Nanobody design against an EKC/KEOPS complex subunit

The target is an EKC/KEOPS complex subunit from Pezizomycotina, possibly a single domain of it.

Target sequence: MADSDFPHSLVLNVPLPTPRLAAILARSLSVDKELSPFVQRSFSVAPDAAEVLVINYKASTARMLRVAVNGCMESLNLVLEVCQELDQDALEESIEL

Starting nanobody, numbered sequentially rather than by an antibody scheme: DVQLVESGGGLVQPGGSLRLSCAASGFTFSDYVMGWFRQAPGKEREFIGAINRNGLITWYAYSEKGRFTISRDNSKNTLYLQMNSLRPEDTAVYYCAATRSQLLLTKDADYWGQGTLVTVSS

Structure prediction before any mutation:
Amino acid sequence: MADSDFPHSLVLNVPLPTPRLAAILARSLSVDKELSPFVQRSFSVAPDAAEVLVINYKASTARMLRVAVNGCMESLNLVLEVCQELDQDALEESIEL
Amino acid sequence: DVQLVESGGGLVQPGGSLRLSCAASGFTFSDYVMGWFRQAPGKEREFIGAINRNGLITWYAYSEKGRFTISRDNSKNTLYLQMNSLRPEDTAVYYCAATRSQLLLTKDADYWGQGTLVTVSS
Repeated sequence: MADSDFPHSLVLNVPLPTPRLAAILARSLSVDKELSPFVQRSFSVAPDAAEVLVINYKASTARMLRVAVNGCMESLNLVLEVCQELDQDALEESIEL
Repeated sequence: DVQLVESGGGLVQPGGSLRLSCAASGFTFSDYVMGWFRQAPGKEREFIGAINRNGLITWYAYSEKGRFTISRDNSKNTLYLQMNSLRPEDTAVYYCAATRSQLLLTKDADYWGQGTLVTVSS
């Protein structure tokens, strides 16, 4: 896929309590949602920091990028709050990893 | 009075490194999303990256992937930008920015610093 079709991009770095949780979230979030034809996203674990979730966004317009990233931030805040309230092992098990 | 004061700019050779600081005062630092922008001569101010209120989440313009790292120390009311592998095209005035909004991505920040000049030249 050509980056010229999606010239607006952003990379988020989200450190998590454990490397296992980062890997679980990277897998589960990758399959979770329908994507707009104007936005692409990918999830991975940072190659030099296994506890860091990396989220790459690309969008056809700046407005679409902003809308997508705002939604992502709201979801991340909720996930991080749940992680603090629940045992991390239990959360990892319920996601089936 | 709100102040954002950048420091650490200067002349550096290509491939070199610099660390910029932004000292904040006049507001509750930990309530603000903080970020860095830069403006090269004859160009519009462009977004580099930002960091959320508690410092856990950072985001960057893709073009800066892997070379720049943003951090903050809320106990010192200070924002940092570590710049590595500097290139002549990184020559610009670098600005610190603050917003109460959840996301800083465009030039819609509430407060701006005066800027610090970074020159990358052999």

All structures and changes in binding described here come from computation, not measurement.

1. Q: What does W59→I, in the binder's CDR2, do to the starting design? A: Computed binding goes down. Tryptophan lies against target L10, L12 and M73, spanning a strand and a helix, whereas isoleucine reaches only L12. The pose shifts, and new backbone hydrogen bonds to the target strand apparently fail to offset the lost packing. The starting design remains the baseline.

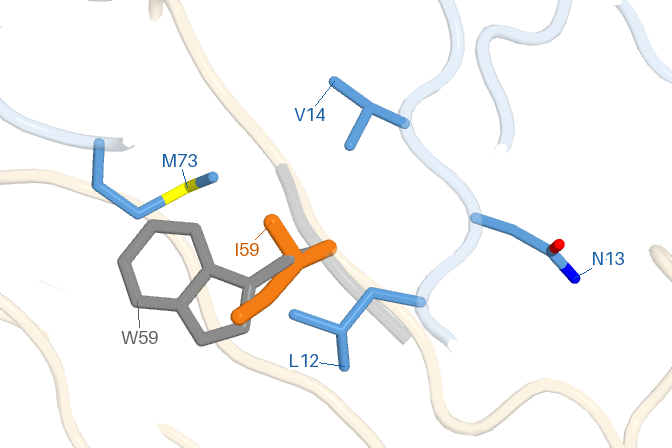
W59→I near target L12 and M73, with the old binder laid onto the new pose, the old side chain gray, the new one orange and target residues blue. Only one of the repeated predictions is pictured each time, with dashes for its possible hydrogen bonds; only those that persist from model to model count as bonds in the text.

2. Q: How does a variant with S101→E and L103→A, both in CDR3, compare? A: It ranks better and becomes the baseline. Binder L103 rested on target R66, V69 and N70; in a shifted pose, alanine meets N70 and M73 and makes a backbone hydrogen bond to N70. Binder E101 grazes target N70, where serine had no steady contact, and binder N52 gains a hydrogen bond to target N77. Alanine may let the loop settle closer, but neither replacement can be credited alone.

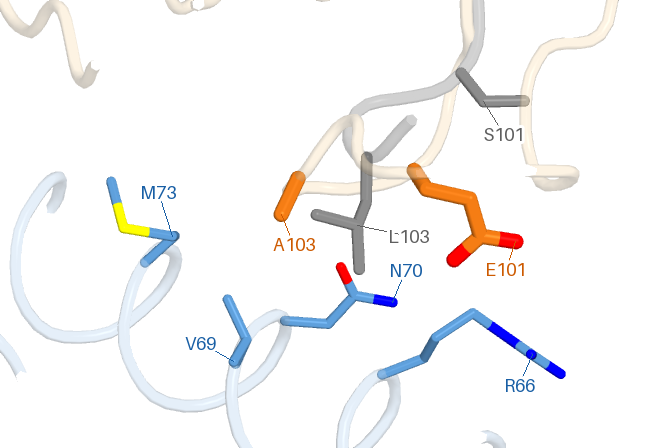
L103→A and S101→E beside target R66, V69, N70 and M73.

3. Q: What follows from N52→D in CDR2 with D108→N in CDR3? A: Predicted binding is weaker, so both are dropped. Binder position 52 trades its hydrogen bond to target N77 for contact with M73, while the uncharged N108 loses the salt bridge to target R66. The pose also moves. Either lost polar interaction could be responsible.

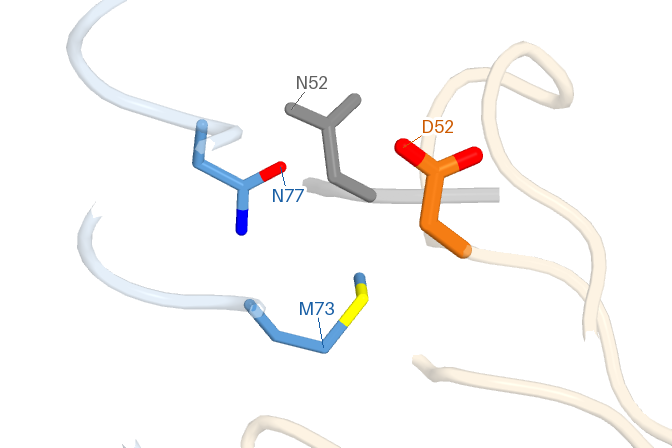
N52→D with target M73 and N77.

4. Q: What is the effect of T58→S in CDR2? A: The replacement is predicted to boost binding and is kept. Both residues only skim target N13, V14 and P15, but binder framework residue Y62 gains a backbone hydrogen bond to target N13. Removing threonine's methyl branch may help the neighbouring backbone align with the target strand.

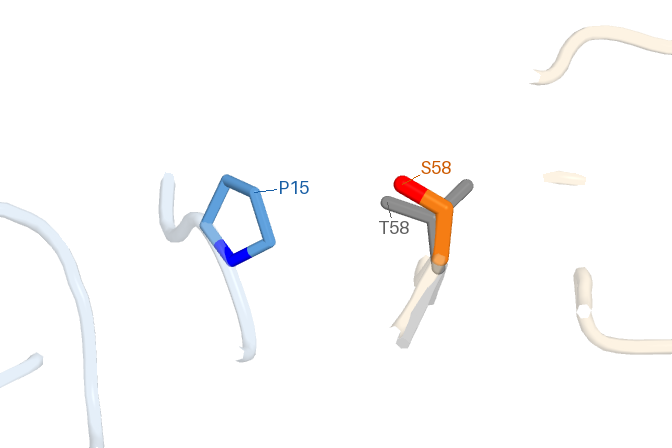
T58→S next to target P15.

5. Q: How does Q102→Y in CDR3 fare? A: This variant ranks worse, and glutamine stays. Tyrosine retains the backbone hydrogen bond to target N70 and adds contact with M73, but gives up glutamine's hydrogen bond to target N77. Binder A103 also loses its packing against target N70. The ring seems a poor substitute for a flexible amide along this polar stretch of helix.

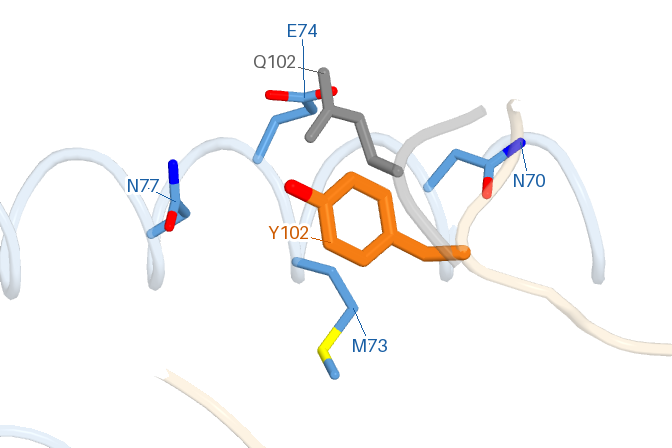
Q102→Y among target N70, M73, E74 and N77.

6. Q: What happens with S58→N in CDR2 and L105→E in CDR3? A: Together they are predicted to diminish binding, leaving the baseline unchanged. Binder position 58 remains at the fringe of the interface. Binder L105 touched target R66 and V69, whereas glutamate sits against L10, L12 and V69. Placing a charge among hydrophobic side chains is probably costly, though this pair does not isolate that effect.

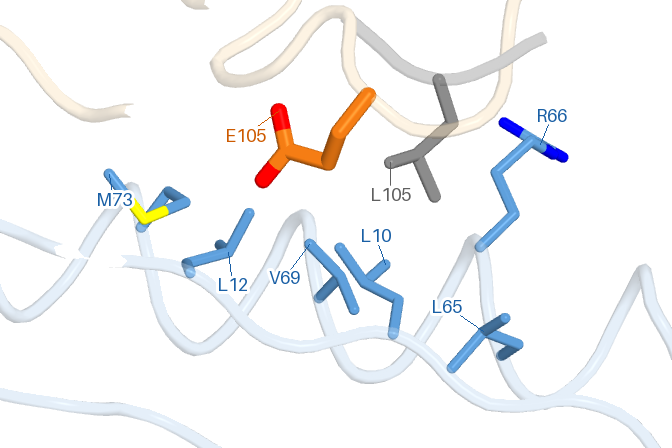
L105→E near target L10, L12, R66 and V69.

7. Q: Where do W59→M in CDR2 and Q102→D in CDR3 take the design? A: Computed binding goes down sharply, and neither is kept. Methionine still meets target L12 and M73 and adds V14. Aspartate holds the backbone hydrogen bond to target N70 but loses glutamine's packing against N70 and E74 and its bond to N77. Binder A103 and L105 lose helix contacts too. The missing ring, the shorter acidic side chain or both may be responsible.

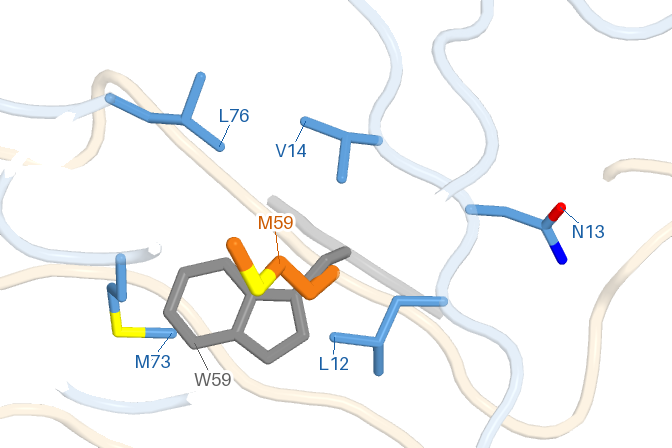
W59→M facing target L12, V14, M73 and L76.

8. Q: What does A103→V in CDR3 do? A: It makes predicted binding weaker, so alanine is retained. Valine still touches target N70 and M73, but lacks alanine's contact with V69 and its backbone hydrogen bond to N70. A branched side chain probably crowds the loop's approach to the helix.

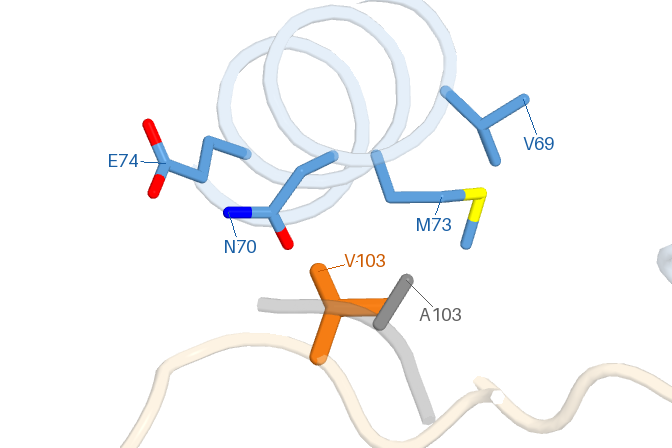
A103→V against target V69, N70, M73 and E74.

9. Q: How does the binder respond to W59→L in CDR2 plus A103→L in CDR3? A: The variant ranks far worse and is set aside. Binder L59 contacts target L12 and M73, as tryptophan did. Binder L103 keeps the backbone hydrogen bond to target N70 but no longer nestles against V69 or N70, and binder Y62 loses its bond to target N13. This variant alone cannot apportion the loss.

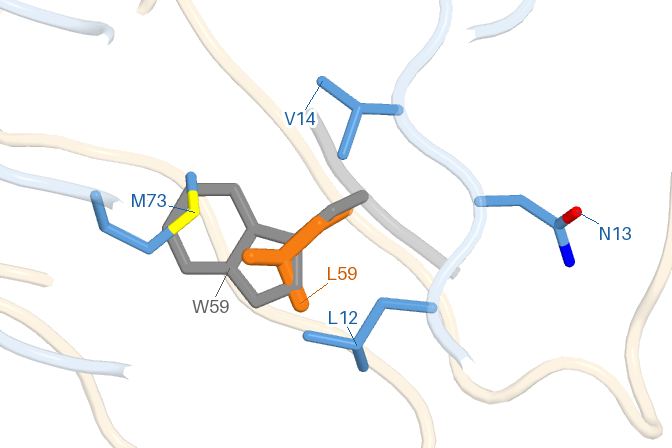
W59→L, from the paired variant, with target L12, N13, V14 and M73.

10. Q: And W59→L by itself? A: Predicted binding is again much weaker, so this replacement suffices for a large loss. Leucine has the same target partners as tryptophan, L12 and M73, yet binder Y62 again loses its hydrogen bond to target N13. The broad indole ring may fill the space between strand and helix in a way leucine cannot. The baseline keeps W59.

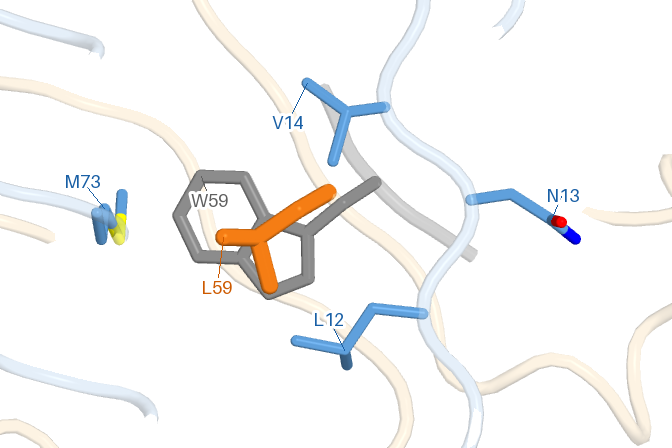
W59→L alone, with target L12, N13, V14 and M73.

11. Q: What comes of S58→F in CDR2? A: Computed binding goes down, and serine stays. Phenylalanine leans on target P15, where serine only brushed N13, V14 and P15. The contacts do not explain the decline, but they show that firmer packing at one spot need not help the whole design.

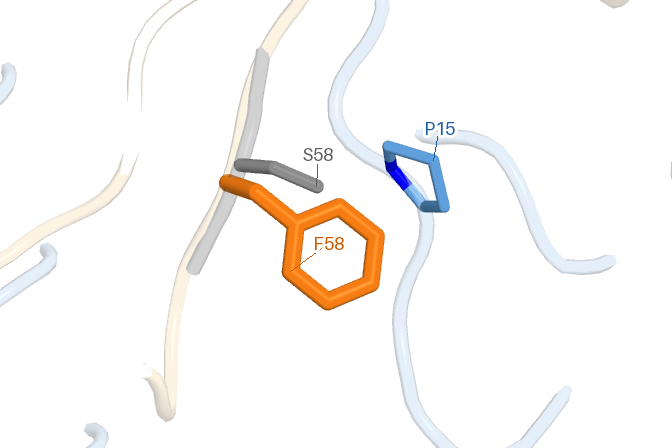
S58→F beside target P15.

12. Q: How does I57→N in CDR2 compare with the baseline? A: It ranks far worse and is discarded. Isoleucine lay along target L76, N77 and L80 on the helix. The variant cannot be placed reliably on the target, so its contacts are unknown. A polar amide presumably suits this leucine patch poorly.

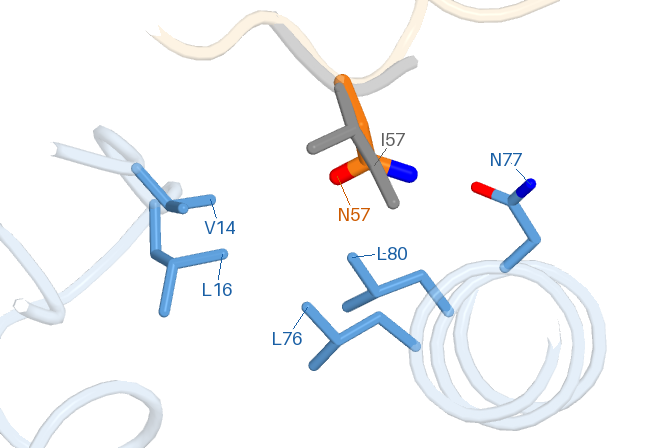
I57→N near target L76, N77 and L80, with the variant laid onto the earlier design's pose.

13. Q: What about I57→L at the same position? A: Predicted binding is stronger, and this variant becomes the baseline. Leucine preserves the contacts with target L76, N77 and L80 and also reaches M73. The two side chains are alike in size and hydrophobicity, so the gain probably reflects shape, with leucine branching farther from the backbone.

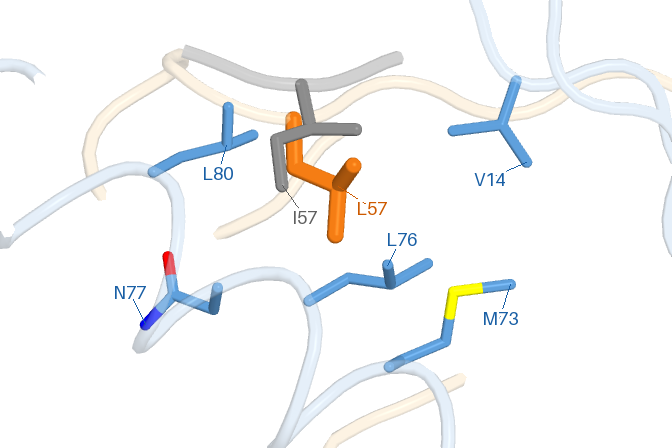
I57→L alongside target M73, L76, N77 and L80.

14. Q: What results from L57→I together with S58→Y in CDR2? A: The pair is predicted to diminish binding greatly and is not carried forward. Of leucine's helix partners, isoleucine holds only target L80, while tyrosine settles on target P15. Binder F47 and Y62 lose contacts with the target strand. Undoing the previous gain likely contributes, and a bulky ring next door may disturb the fit further.

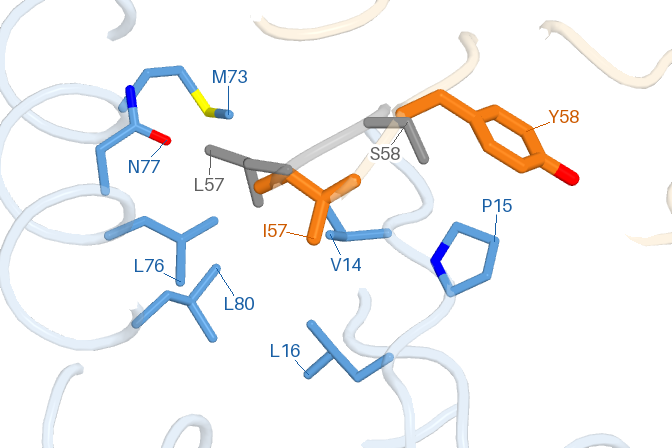
L57→I and S58→Y with target P15, M73, L76 and L80.

15. Q: How does S58→N fare on its own? A: Computed binding is about the same, so the baseline keeps serine. Asparagine likewise only grazes target N13, V14 and P15, while binder W59 adds contact with target V14. This points to L105→E as the likelier cause of the loss in variant 6, although the baseline has changed since then.

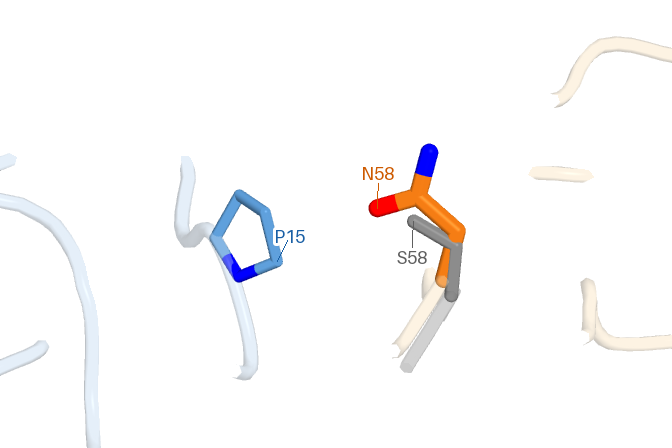
S58→N close to target P15.

16. Q: What do L57→F in CDR2 and D108→E in CDR3 do together? A: The variant ranks about level with the baseline and is not adopted. Phenylalanine covers the same target residues as leucine, M73, L76, N77 and L80, and glutamate preserves the salt bridge to target R66. Framework contacts with target L12 and V54 lapse. Each replacement conserves its position's chemistry, which may explain the tie, though opposing effects could also cancel.

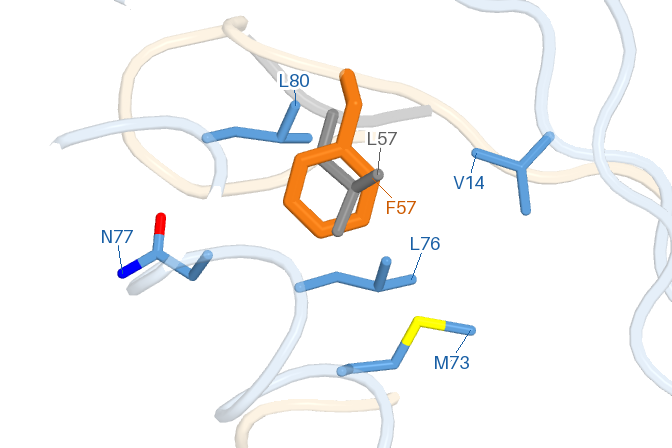
L57→F over target M73, L76, N77 and L80.

17. Q: What is the outcome of W59→N in CDR2? A: Predicted binding is far weaker, and tryptophan stays. Asparagine touches target M73 but not L12, and the binder framework loses interactions with target L12, N13 and V54. As with the aliphatic replacements here, a smaller side chain seems unable to support the surrounding interface.

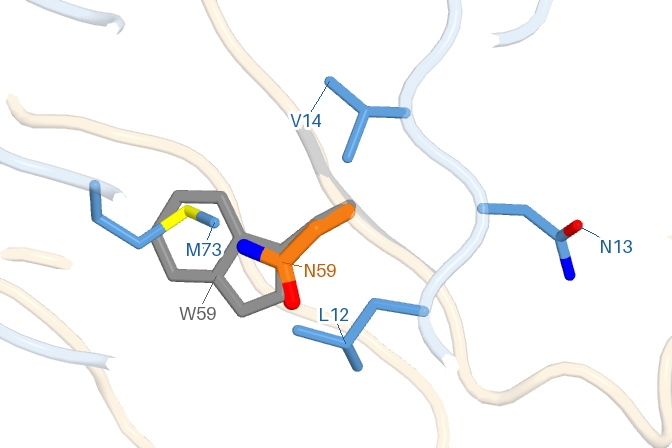
W59→N opposite target L12, N13, V14 and M73.

18. Q: How does L56→F in CDR2 combine with L105→D in CDR3? A: Computed binding goes down, so the baseline stands. Binder position 56 still contacts target Q84 and position 105 still contacts target R66, leaving the result unexplained by contacts. Both variants with an acid at binder position 105 have lost ground, but each carried another replacement.

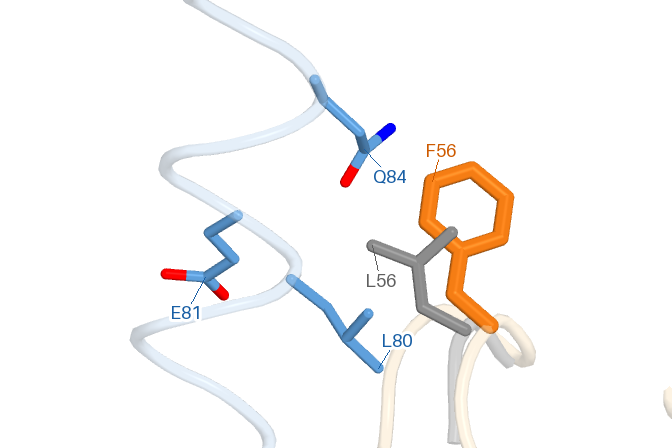
L56→F near target L80, E81 and Q84.

19. Q: What happens with N52→S in CDR2 and L105→V in CDR3? A: Computed binding goes up, and both are kept. Serine maintains asparagine's hydrogen bond to target N77. Where leucine lay against target R66, valine meets L10, L12 and V69. Glutamate reached that same hydrophobic patch in variant 6, and valine is plausibly a closer chemical match, though serine may share the credit.

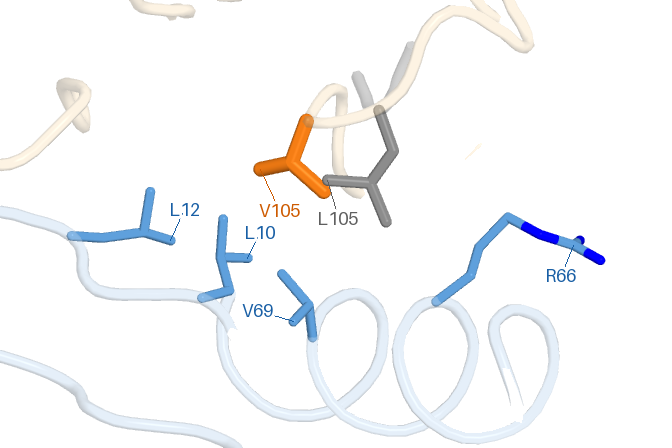
L105→V among target L10, L12, R66 and V69.

Variant 19 is the best design overall. It carries N52→S, I57→L, T58→S, S101→E, L103→A and L105→V, ranks far better than the starting nanobody, and has a confidently predicted interface.

Final sequence: DVQLVESGGGLVQPGGSLRLSCAASGFTFSDYVMGWFRQAPGKEREFIGAISRNGLLSWYAYSEKGRFTISRDNSKNTLYLQMNSLRPEDTAVYYCAATREQALVTKDADYWGQGTLVTVSS

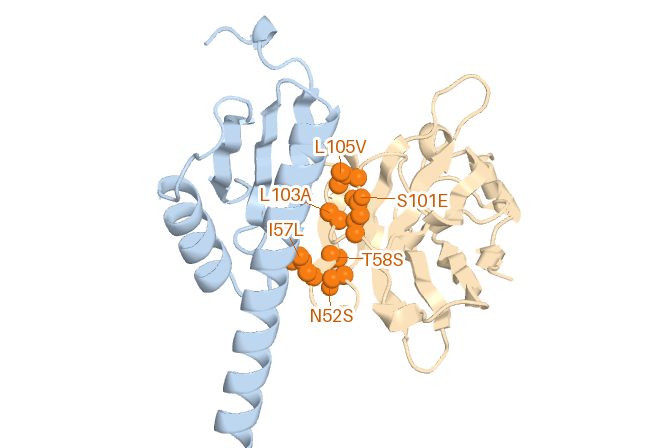
The whole final complex, with the target pale blue, the binder pale orange and side chains that differ from the start as orange spheres.

Against this target, the predictions favor a hydrophobic centre that spans strand and helix. Binder W59 covers target L12 and M73, and every variant lacking it ranks worse. Binder position 57 needs a hydrophobic side chain for target M73, L76 and L80, with leucine preferred to isoleucine. In CDR3, a small alanine at 103 fits close to the helix, and valine at 105 appears to suit target L10, L12 and V69.

Around that centre, the predictions favor polar partners: a hydrogen-bonding residue at binder position 52 for target N77, glutamine at 102 beside target N70 and E74, and probably an acid at 108 for target R66. Binder Y60 and Y62 pair through their backbones with target N13 and V11, and nearby binder position 58 does best as serine or asparagine. Binder choices to avoid are smaller residues at 59, asparagine at 57, aromatic rings at 58, tyrosine at 102, extra bulk at 103 and, less certainly, negative charge at 105.